User: The target is ribosomal protein uL22 from Gammaproteobacteria: MTQTVTAKLRNYRSSAQKIRELVCLLKGRSVEKALDNLVYCQRKGAIMLKKLLESSIANAENNLGLDIDELIVSKVVVDEGATLKRFRARAKGRGTRILKRTCHVMVELKNMEEE
The starting antibody Fv, numbered sequentially along each chain, is: VH: QVQLVQSGAEVKKPGSSVKVSCKASGGFSSDYEIGWVRQAPGQGLEWVGSVDPLFDTANYARKFQGRVTITADKSSNIAYMELTSLRFEDTAVYYCARIKLTPDDDDGVYHSSRMDVWGQGTTVTVSS VL: QSALTQPPSASGSPGQSVTISCTGTYNDERFYKFVSWYQQHAGKVPKLMIFEGSKRPSGVPDRFSGSKSGNTASLTVSGLQAEDEADYYCSSNINFGEVVVFGGGTKLTVL

Predicted structure:
Amino acid sequence: MTQTVTAKLRNYRSSAQKIRELVCLLKGRSVEKALDNLVYCQRKGAIMLKKLLESSIANAENNLGLDIDELIVSKVVVDEGATLKRFRARAKGRGTRILKRTCHVMVELKNMEEE
Amino acid sequence: QVQLVQSGAEVKKPGSSVKVSCKASGGFSSDYEIGWVRQAPGQGLEWVGSVDPLFDTANYARKFQGRVTITADKSSNIAYMELTSLRFEDTAVYYCARIKLTPDDDDGVYHSSRMDVWGQGTTVTVSS
Amino acid sequence: QSALTQPPSASGSPGQSVTISCTGTYNDERFYKFVSWYQQHAGKVPKLMIFEGSKRPSGVPDRFSGSKSGNTASLTVSGLQAEDEADYYCSSNINFGEVVVFGGGTKLTVL
């Protein structure tokens, strides 16, 4: 029976579109390869995804006792979160509304125990 | 504005199961989870687990892994906690709570969590 | 038992300040930076008093404050009043915020 473990991040300050561009670095790959791919990517989103992947590995090892060497990335889900609205006053002019997009990200690992 | 209303008290025999409900007024949203905390008579608060309705995922304390199932029905706005193979030591008040998550501004990945809205509690008594 | 250790009891006289500690062995500063504190009167549901280390929800008086030093988070109740007599629990998260941990609780007595 295949065991899975997930880790998630809510309300990350980035658009979902920017994070979705990075999904191919992880999905379907071994944990080791996914980490390597993320290390060579210099985007902020790759740094976040690397940390999120590391969290899911810790969950797999510490909470479920799964073997790190047998883990692959089975899913990466990115959903749009709330858009945070901020009003910024300007000198002698009208204020500007600033939109801060957020997203929710989930990573699922599974073991290769059932090949 | 969110209120959590739980099902009524239950008396159960050892080896049976209990399913406690928690209805969220105003509905579930994508910005919070539902957690479950229990408190045995005269004891402290103990984490049971949580469900994230957005991803349809659940997280369980190691102590309860294999005996607890936590779910959320988005259409009815009710979360459930089911505990099986009940033992005398499972006698407790079971609370549901709204969990709000805030990512660390510096890290972006670490979440702080807080339980700012609590249900009234459901007393589960396990006795022969 | 708990990864967070609290003294089982604390006491003070009206008007004094009392500090309740919450200490762990986790070697991650964020674990102590984002501690939450809950107040529970006998027979009542818990109430959030402090979150994210030092923030107060609306309606919580400013005589309740949170701080940290190293692996210890602290709740300070200043201007102690009779109604502050309750149990207090600290809480934080492990695994990057996914697993919640509670301290064992502290019974605060107002003398």
């Amino acid at each position: 029976m295949t065991q899975t473990v997930t880790a998630k991040l809510r309300n990350y300050r980035s658009s979902a579109q920017k994070i979705r561009e990075l999904v191919c670095l992880l999905k379907g790959r071994s944990v080791e390869k996914a980490l390597d791919n993320l290390v060579y990517c210099q985007r902020k989103g790759a740094i976040m995804l690397k940390k999120l992947l590391e969290s899911s590995i810790a969950n797999a090892e510490n909470n479920l006792g799964l073997d790190i060497d047998e883990l692959i990335v089975s899913k990466v889900v990115v959903d749009e979160g709330a858009t945070l609205k901020r009003f910024r006053a300007r000198a002698k002019g009208r204020g500007t509304r600033i939109l801060k997009r957020t997203c929710h990200v989930m990573v699922e690992l599974k073991n290769m125990e059932e090949e | 504005q969110v209120q959590l209303v739980q099902s009524g008290a239950e008396v159960k025999k050892p080896g049976s199961s209990v399913k406690v409900s928690c209805k969220a007024s105003g509905g579930f949203s994508s910005d919070y989870e539902i957690g479950w905390v229990r408190q045995a008579p005269g004891q402290g608060l103990e984490w049971v687990g949580s469900v994230d309705p957005l991803f349809d995922t659940a997280n369980y304390a190691r102590k309860f892994q294999g005996r607890v199932t936590i779910t959320a029905d988005k259409s009815s706005n009710i979360a459930y906690m089911e505990l099986t193979s009940l033992r005398f030591e499972d006698t407790a008040v079971y609370y549901c709570a709204r969990i709000k998550l805030t990512p660390d501004d510096d890290d972006g990945v670490y979440h702080s969590s807080r339980m700012d809205v609590w249900g009234q509690g459901t007393t589960v008594t396990v006795s022969s | 038992q708990s990864a967070l250790t609290q003294p089982p009891s604390a006491s003070g006289s009206p008007g004094q300040s009392v500090t309740i500690s919450c200490t762990g062995t986790y070697n991650d500063e964020r674990f102590y930076k984002f501690v939450s504190w809950y107040q529970q009167h006998a027979g009542k549901v818990p109430k959030l008093m402090i979150f994210e280390g030092s923030k107060r929800p609306s309606g919580v008086p400013d005589r309740f404050s949170g701080s940290k030093s190293g692996n210890t988070a602290s709740l300070t109740v200043s201007g102690l009043q009779a109604e502050d007599e309750a149990d207090y629990y600290c809480s934080s998260n492990i695994n990057f915020g996914e697993v919640v941990v509670f301290g064992g609780g502290t019974k605060l007595t107002v003398l």
Where do they meet?

Advisor: On target strands carrying K8, L9, R10, V77 and H104 to M106, and on the neighboring helical surface around M48, K51, S55 and N59. Nothing here has been made or measured, so all structures and binding effects are predictions.

User: The first mutant has heavy D31->K in CDR-H1, plus L101->Q and V109->G in CDR-H3. D31 grazes target R10, L101 grazes K8, R10 and N11, and V109 packs against M48 and K51. What happens?

Advisor: The modelled interaction gets stronger, making this the working design. K31 makes a backbone hydrogen bond with target R10, Q101 and G109 touch only lightly, and heavy E33 and T57 gain packing on target K8 and T6. No single mutation can be credited.

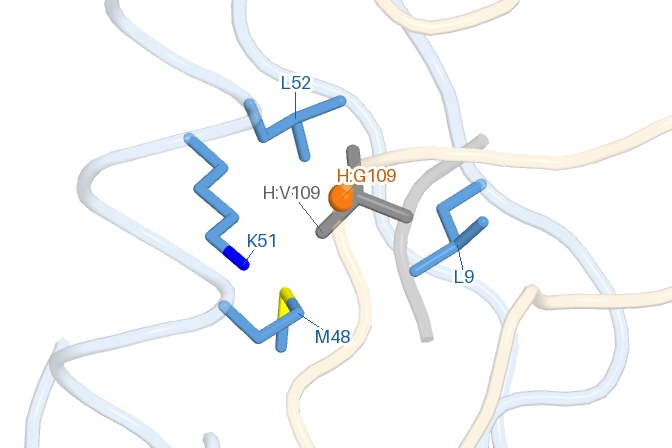
Heavy V109->G by target L9, M48 and K51, with the old side chain gray, the new orange and the target blue. These views use one predicted model apiece and draw its polar contacts as dashes; the description keeps to bonds found in a majority of the models.

User: What about heavy F55->Y, N59->D, D106->S and G109->K? F55, in CDR-H2, rests on target K8, V77 and H104 to M106. Heavy N59 brushes target N59, D106 has no stable contact, and G109 skims L9, M48 and K51.

Advisor: This mutant is far less likely to bind, by the model. It has no reliable pose, so new contacts are unknown. Tyrosine's hydroxyl may suit that largely nonpolar patch poorly.

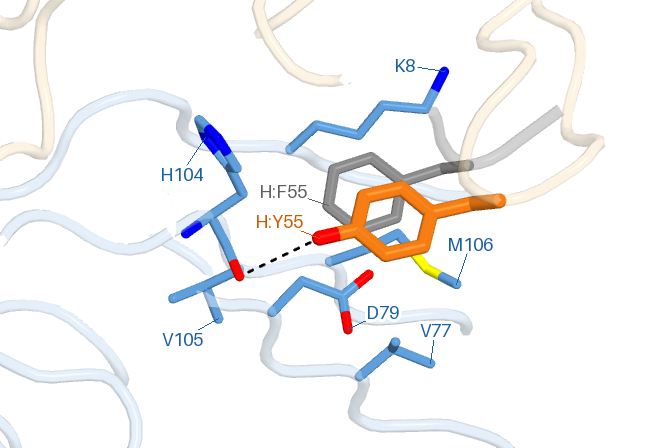
Heavy F55->Y near target V77, H104 and M106.

User: Suppose heavy F55->Y comes with L54->A and H111->Y? L54 lies against target R10 and H104, and H111, in CDR-H3, against L9.

Advisor: That is expected to reduce affinity sharply. No dependable pose emerges; changing both hydrophobic CDR-H2 residues plausibly spoils their fit on the strands.

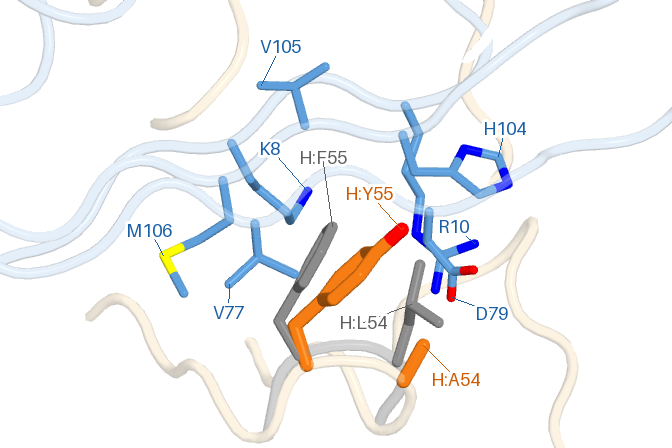
Heavy F55->Y and L54->A, overlaid on the earlier pose, near target R10, V77 and H104.

User: And heavy F55->Y with D52->G, D106->R and D107->E? D52, in CDR-H2, forms salt bridges with target K8 and R10, and D107, in CDR-H3, with K51.

Advisor: Expect a much weaker binder, its placement uncertain. Losing an acid while adding arginine probably suits this basic site badly, though F55->Y is also suspect.

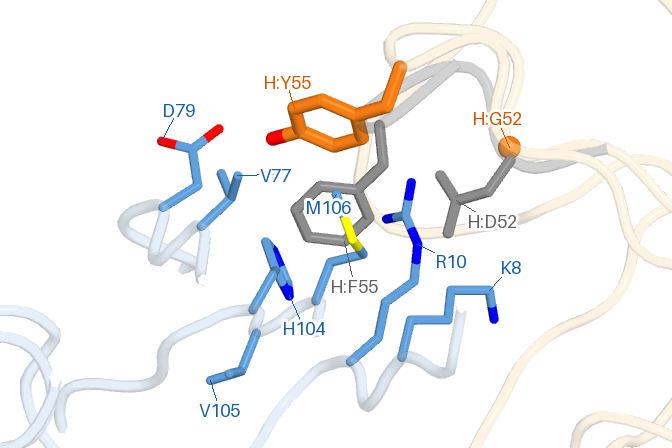
Heavy F55->Y and D52->G, overlaid on the earlier pose, near target K8, R10 and V77.

User: How about heavy E33->Q, D52->Q and G108->D? E33, in CDR-H1, pairs with target K8 as D52 does; G108 lightly touches L9, Y12 and M48.

Advisor: The modelled interaction gets far weaker, leaving no trustworthy pose. Amides can hydrogen-bond but cannot balance target K8 and R10, which may explain it.

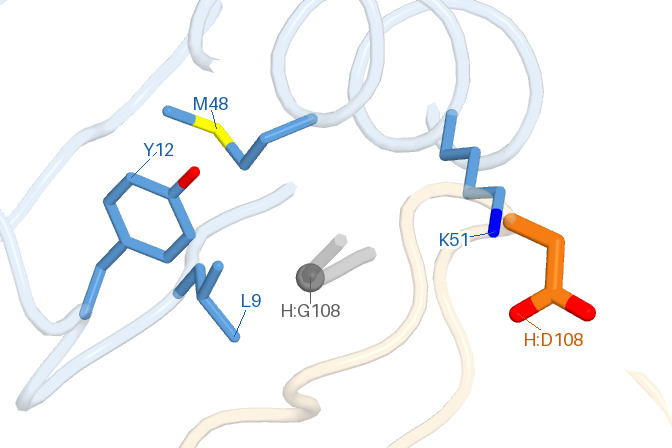
Heavy G108->D, overlaid on the earlier pose, near target L9, Y12 and M48.

User: Next come heavy D52->S, D106->F and G109->P, with light N95->S. N95, in CDR-L3, hydrogen-bonds to target N59.

Advisor: By the model, binding is much less likely, and the pose is unresolved. The D52 charge is gone again, and proline could distort CDR-H3.

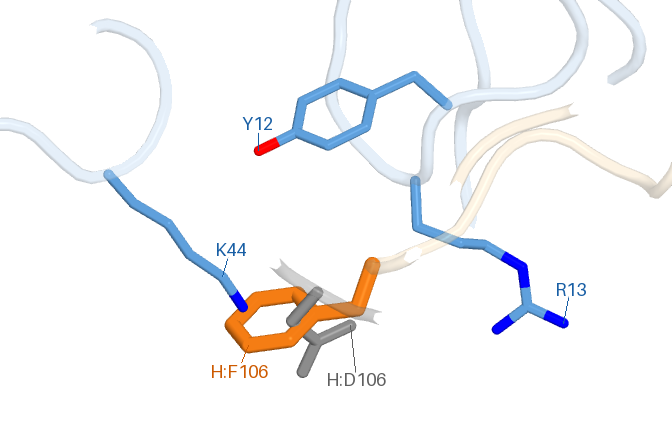
Heavy D106->F, overlaid on the earlier pose, near target Y12, R13 and K44.

User: What of heavy Q101->I and H111->Q with light E98->R? Q101 skims target K8 to N11 and H111 packs on L9. E98, in CDR-L3, touches A7 and hydrogen-bonds to the K8 backbone.

Advisor: These are expected to reduce affinity greatly. With no credible pose, repulsion between the arginine and target K8 is only a guess.

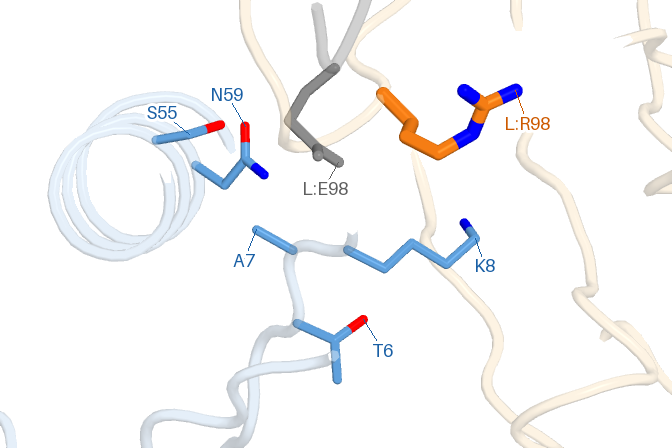
Light E98->R near target A7, K8 and N59.

User: And heavy D52->W, T57->F and Q101->W with light N95->Q? T57, in CDR-H2, rests on target T6.

Advisor: A far weaker binder is expected, with no settled pose. Three bulky rings may crowd the strands, and the D52 salt bridges are forfeited.

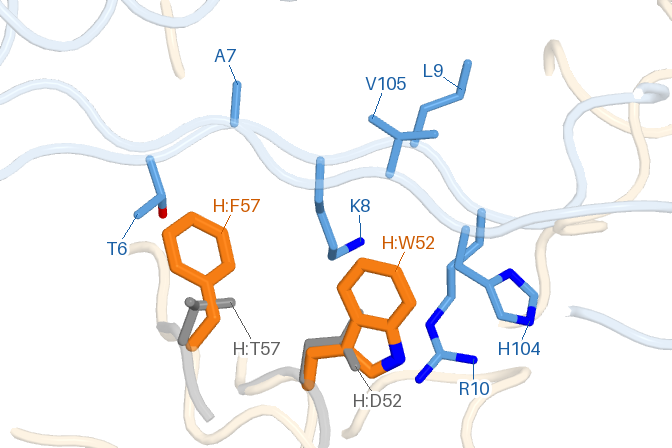
Heavy D52->W and T57->F, overlaid on the earlier pose, near target T6, K8 and R10.

User: Take heavy H111->N and light N95->Q, which replace residues contacting target L9 and N59.

Advisor: The modelled interaction is about unchanged, so the working design stays. N111 keeps the L9 packing and adds a hydrogen bond to the target R10 backbone, while Q95 loses its contact. These may offset each other.

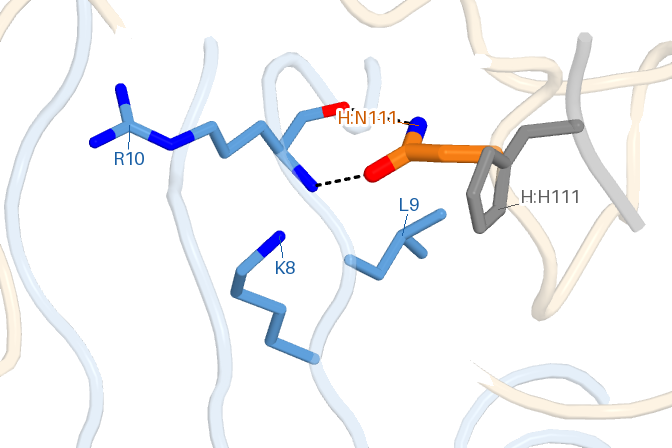
Heavy H111->N beside target K8, L9 and R10.

User: What about heavy Y32->W, F55->N, D106->N and G108->R? Y32, in CDR-H1, only brushes target R10.

Advisor: The model makes this mutant far less likely to bind and cannot place it reliably. Small, polar asparagine probably cannot cover the patch F55 occupies.

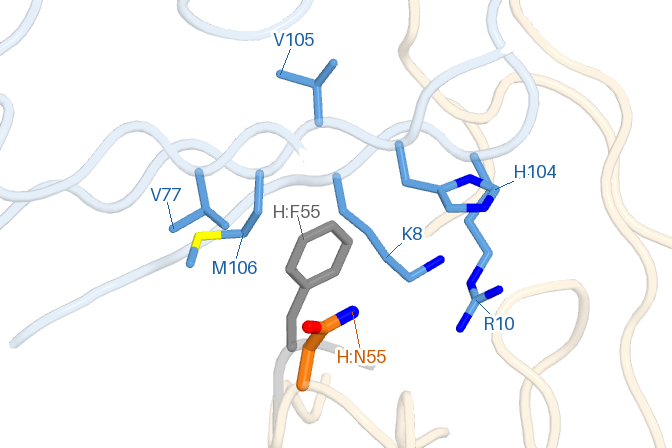
Heavy F55->N, overlaid on the earlier pose, near target V77, H104 and M106.

User: Now heavy E33->A, Q101->E and D107->S, where E33 and D107 form salt bridges with target K8 and K51?

Advisor: The mutations are expected to reduce affinity. E101 bridges target K8 and R10, but A33 barely reaches them, S107 makes only a backbone hydrogen bond with K51, and light N95 loses its bond to target N59. The new acid apparently cannot cover the losses.

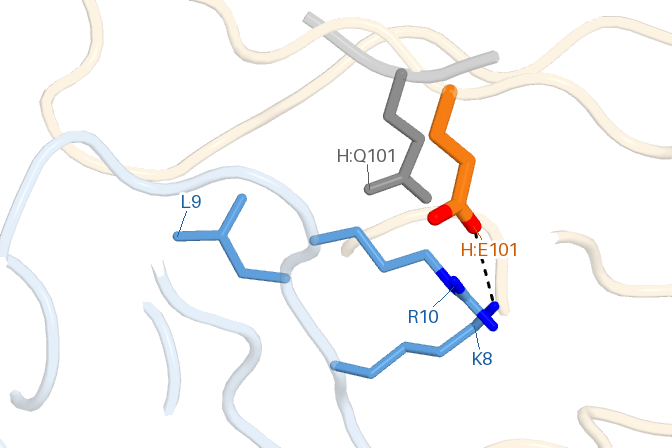
Heavy Q101->E beside target K8, L9 and R10.

User: How do heavy F28->L, Y32->F, D105->Q and H111->N fare? F28 in CDR-H1 and D105 in CDR-H3 lack stable contacts; Y32 brushes target R10 and H111 packs on L9.

Advisor: This is expected to be a stronger binder and becomes the working design. Q105 packs against target Y12 and R13 and hydrogen-bonds to the R13 backbone. The other three behave much as before, and heavy E33 loses its K8 packing. Glutamine's longer reach may help, though it is not isolated.

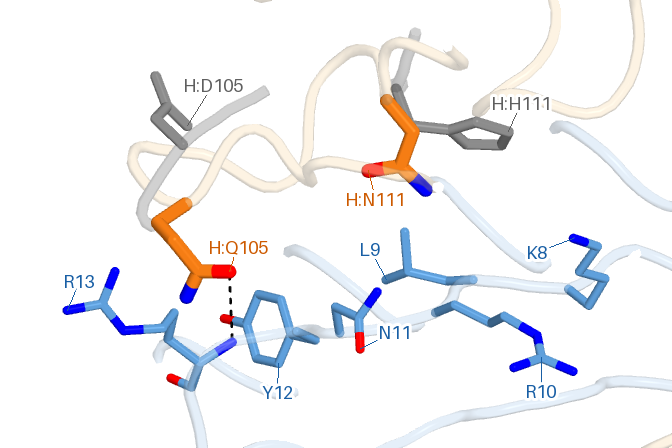
Heavy D105->Q and H111->N along target L9, R10, Y12 and R13.

User: Then heavy F32->R and Q105->Y with light E98->A? F32 grazes target R10, Q105 holds Y12 and R13, and E98 contacts A7 and K8.

Advisor: The modelled interaction gets weaker. R32 still grazes target R10, Y105 keeps only R13 packing, and A98 just brushes N59. Lost backbone hydrogen bonds, including heavy Q101's to target R10, may be responsible.

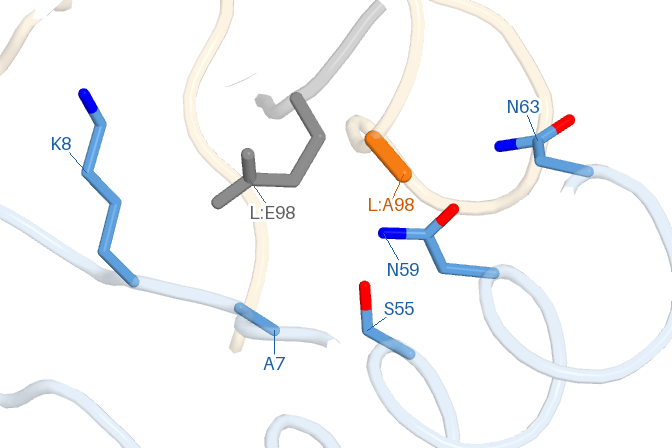
Light E98->A near target A7, K8 and N59.

User: And heavy E33->V with N59->I? E33 pairs with target K8; heavy N59 skims target T6 and N59.

Advisor: Binding becomes less likely, by the model. V33 packs on target R10, I59 has no lasting contact, and heavy Q101 trades its R10 hydrogen bond for one to K8. Packing seems a poor substitute for the salt bridge.

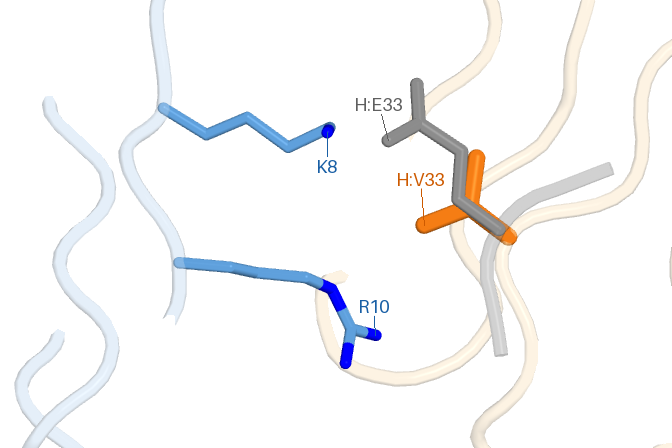
Heavy E33->V beside target K8 and R10.

User: What about heavy T57->Y, P103->T and D107->S with light F96->Y? T57 touches target T6, and P103, in CDR-H3, covers L9, N11 and Y12. D107 now makes a backbone hydrogen bond with K51, and F96, in CDR-L3, packs on K51 and S55.

Advisor: A weaker binder is expected. Y57 adds target K8 and S107 keeps its bond. T103 and Y96 gain hydrogen bonds with R10 and S55 but pack only on L9 and S55, respectively. The lost packing may outweigh the gains.

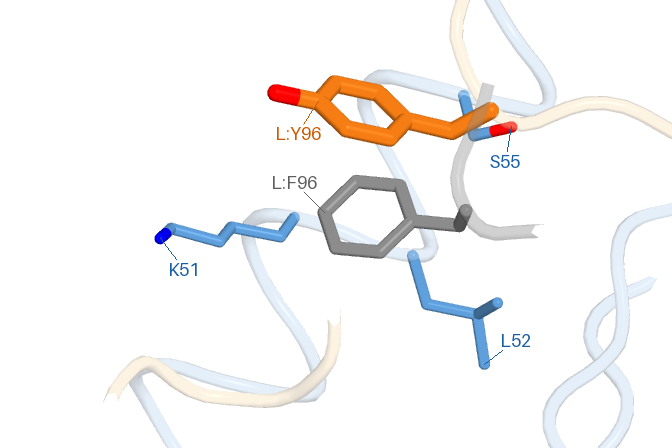
Light F96->Y near target K51, L52 and S55.

User: And heavy P53->S with light E98->L? P53, in CDR-H2, has no stable contact; E98 holds target A7 and the K8 backbone.

Advisor: The pair is expected to enhance affinity and is carried forward. S53 makes no steady contact and L98 merely skims target T6 and N59. Some contacts elsewhere go, but heavy K31 gains a salt bridge with target D79 and a hydrogen bond to the E80 backbone, and heavy E33 now bridges R10 too. The benefit may be indirect, through repositioned loops.

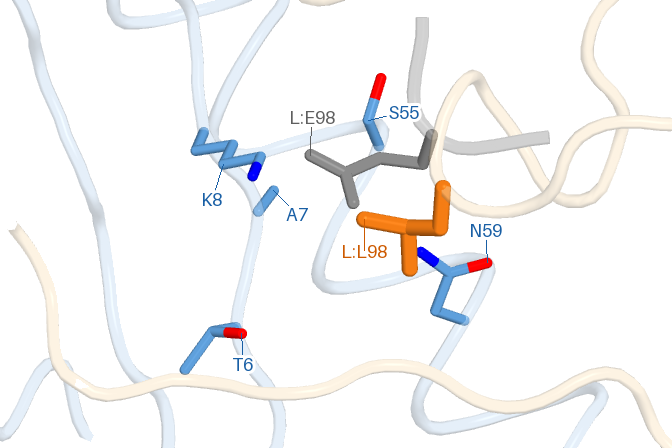
Light E98->L near target T6, K8 and N59.

User: Which design comes out best?

Advisor: This last one, expected to be a much stronger binder than the start: VH: QVQLVQSGAEVKKPGSSVKVSCKASGGLSSKFEIGWVRQAPGQGLEWVGSVDSLFDTANYARKFQGRVTITADKSSNIAYMELTSLRFEDTAVYYCARIKQTPDQDDGGYNSSRMDVWGQGTTVTVSS VL: QSALTQPPSASGSPGQSVTISCTGTYNDERFYKFVSWYQQHAGKVPKLMIFEGSKRPSGVPDRFSGSKSGNTASLTVSGLQAEDEADYYCSSNINFGLVVVFGGGTKLTVL
It carries heavy F28->L, D31->K, Y32->F, P53->S, L101->Q, D105->Q, V109->G and H111->N, plus light E98->L.

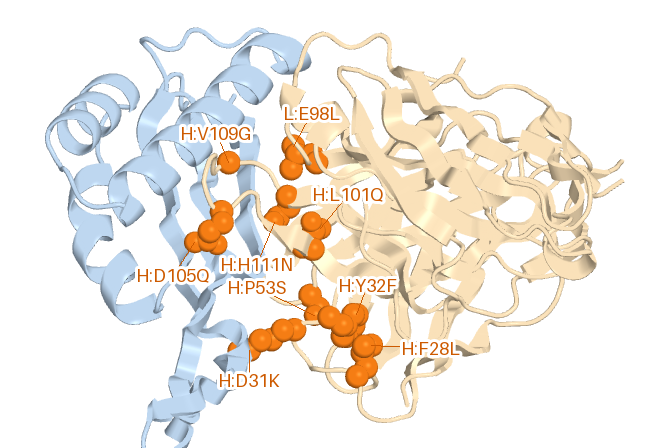
The final complex, target pale blue and binder pale orange, with changed side chains as orange spheres.

User: What does this target want from a binder?

Advisor: The predictions favor acids at heavy 33 and 52 facing target K8 and R10, another at heavy 107 for K51, and lysine at heavy 31 for D79. They favor hydrophobic heavy L54 and F55 over the strands around target H104, heavy P103 against L9, N11 and Y12, and light F96 on the helix at S55. Neutral amides at heavy 101, 105 and 111 suit the strand from target L9 to R13.

Avoid replacing heavy E33, D52 or F55, or adding positive charge at heavy 106, 108 or 109 or light 98. Every such mutant is predicted to bind more weakly, though each also carries other mutations.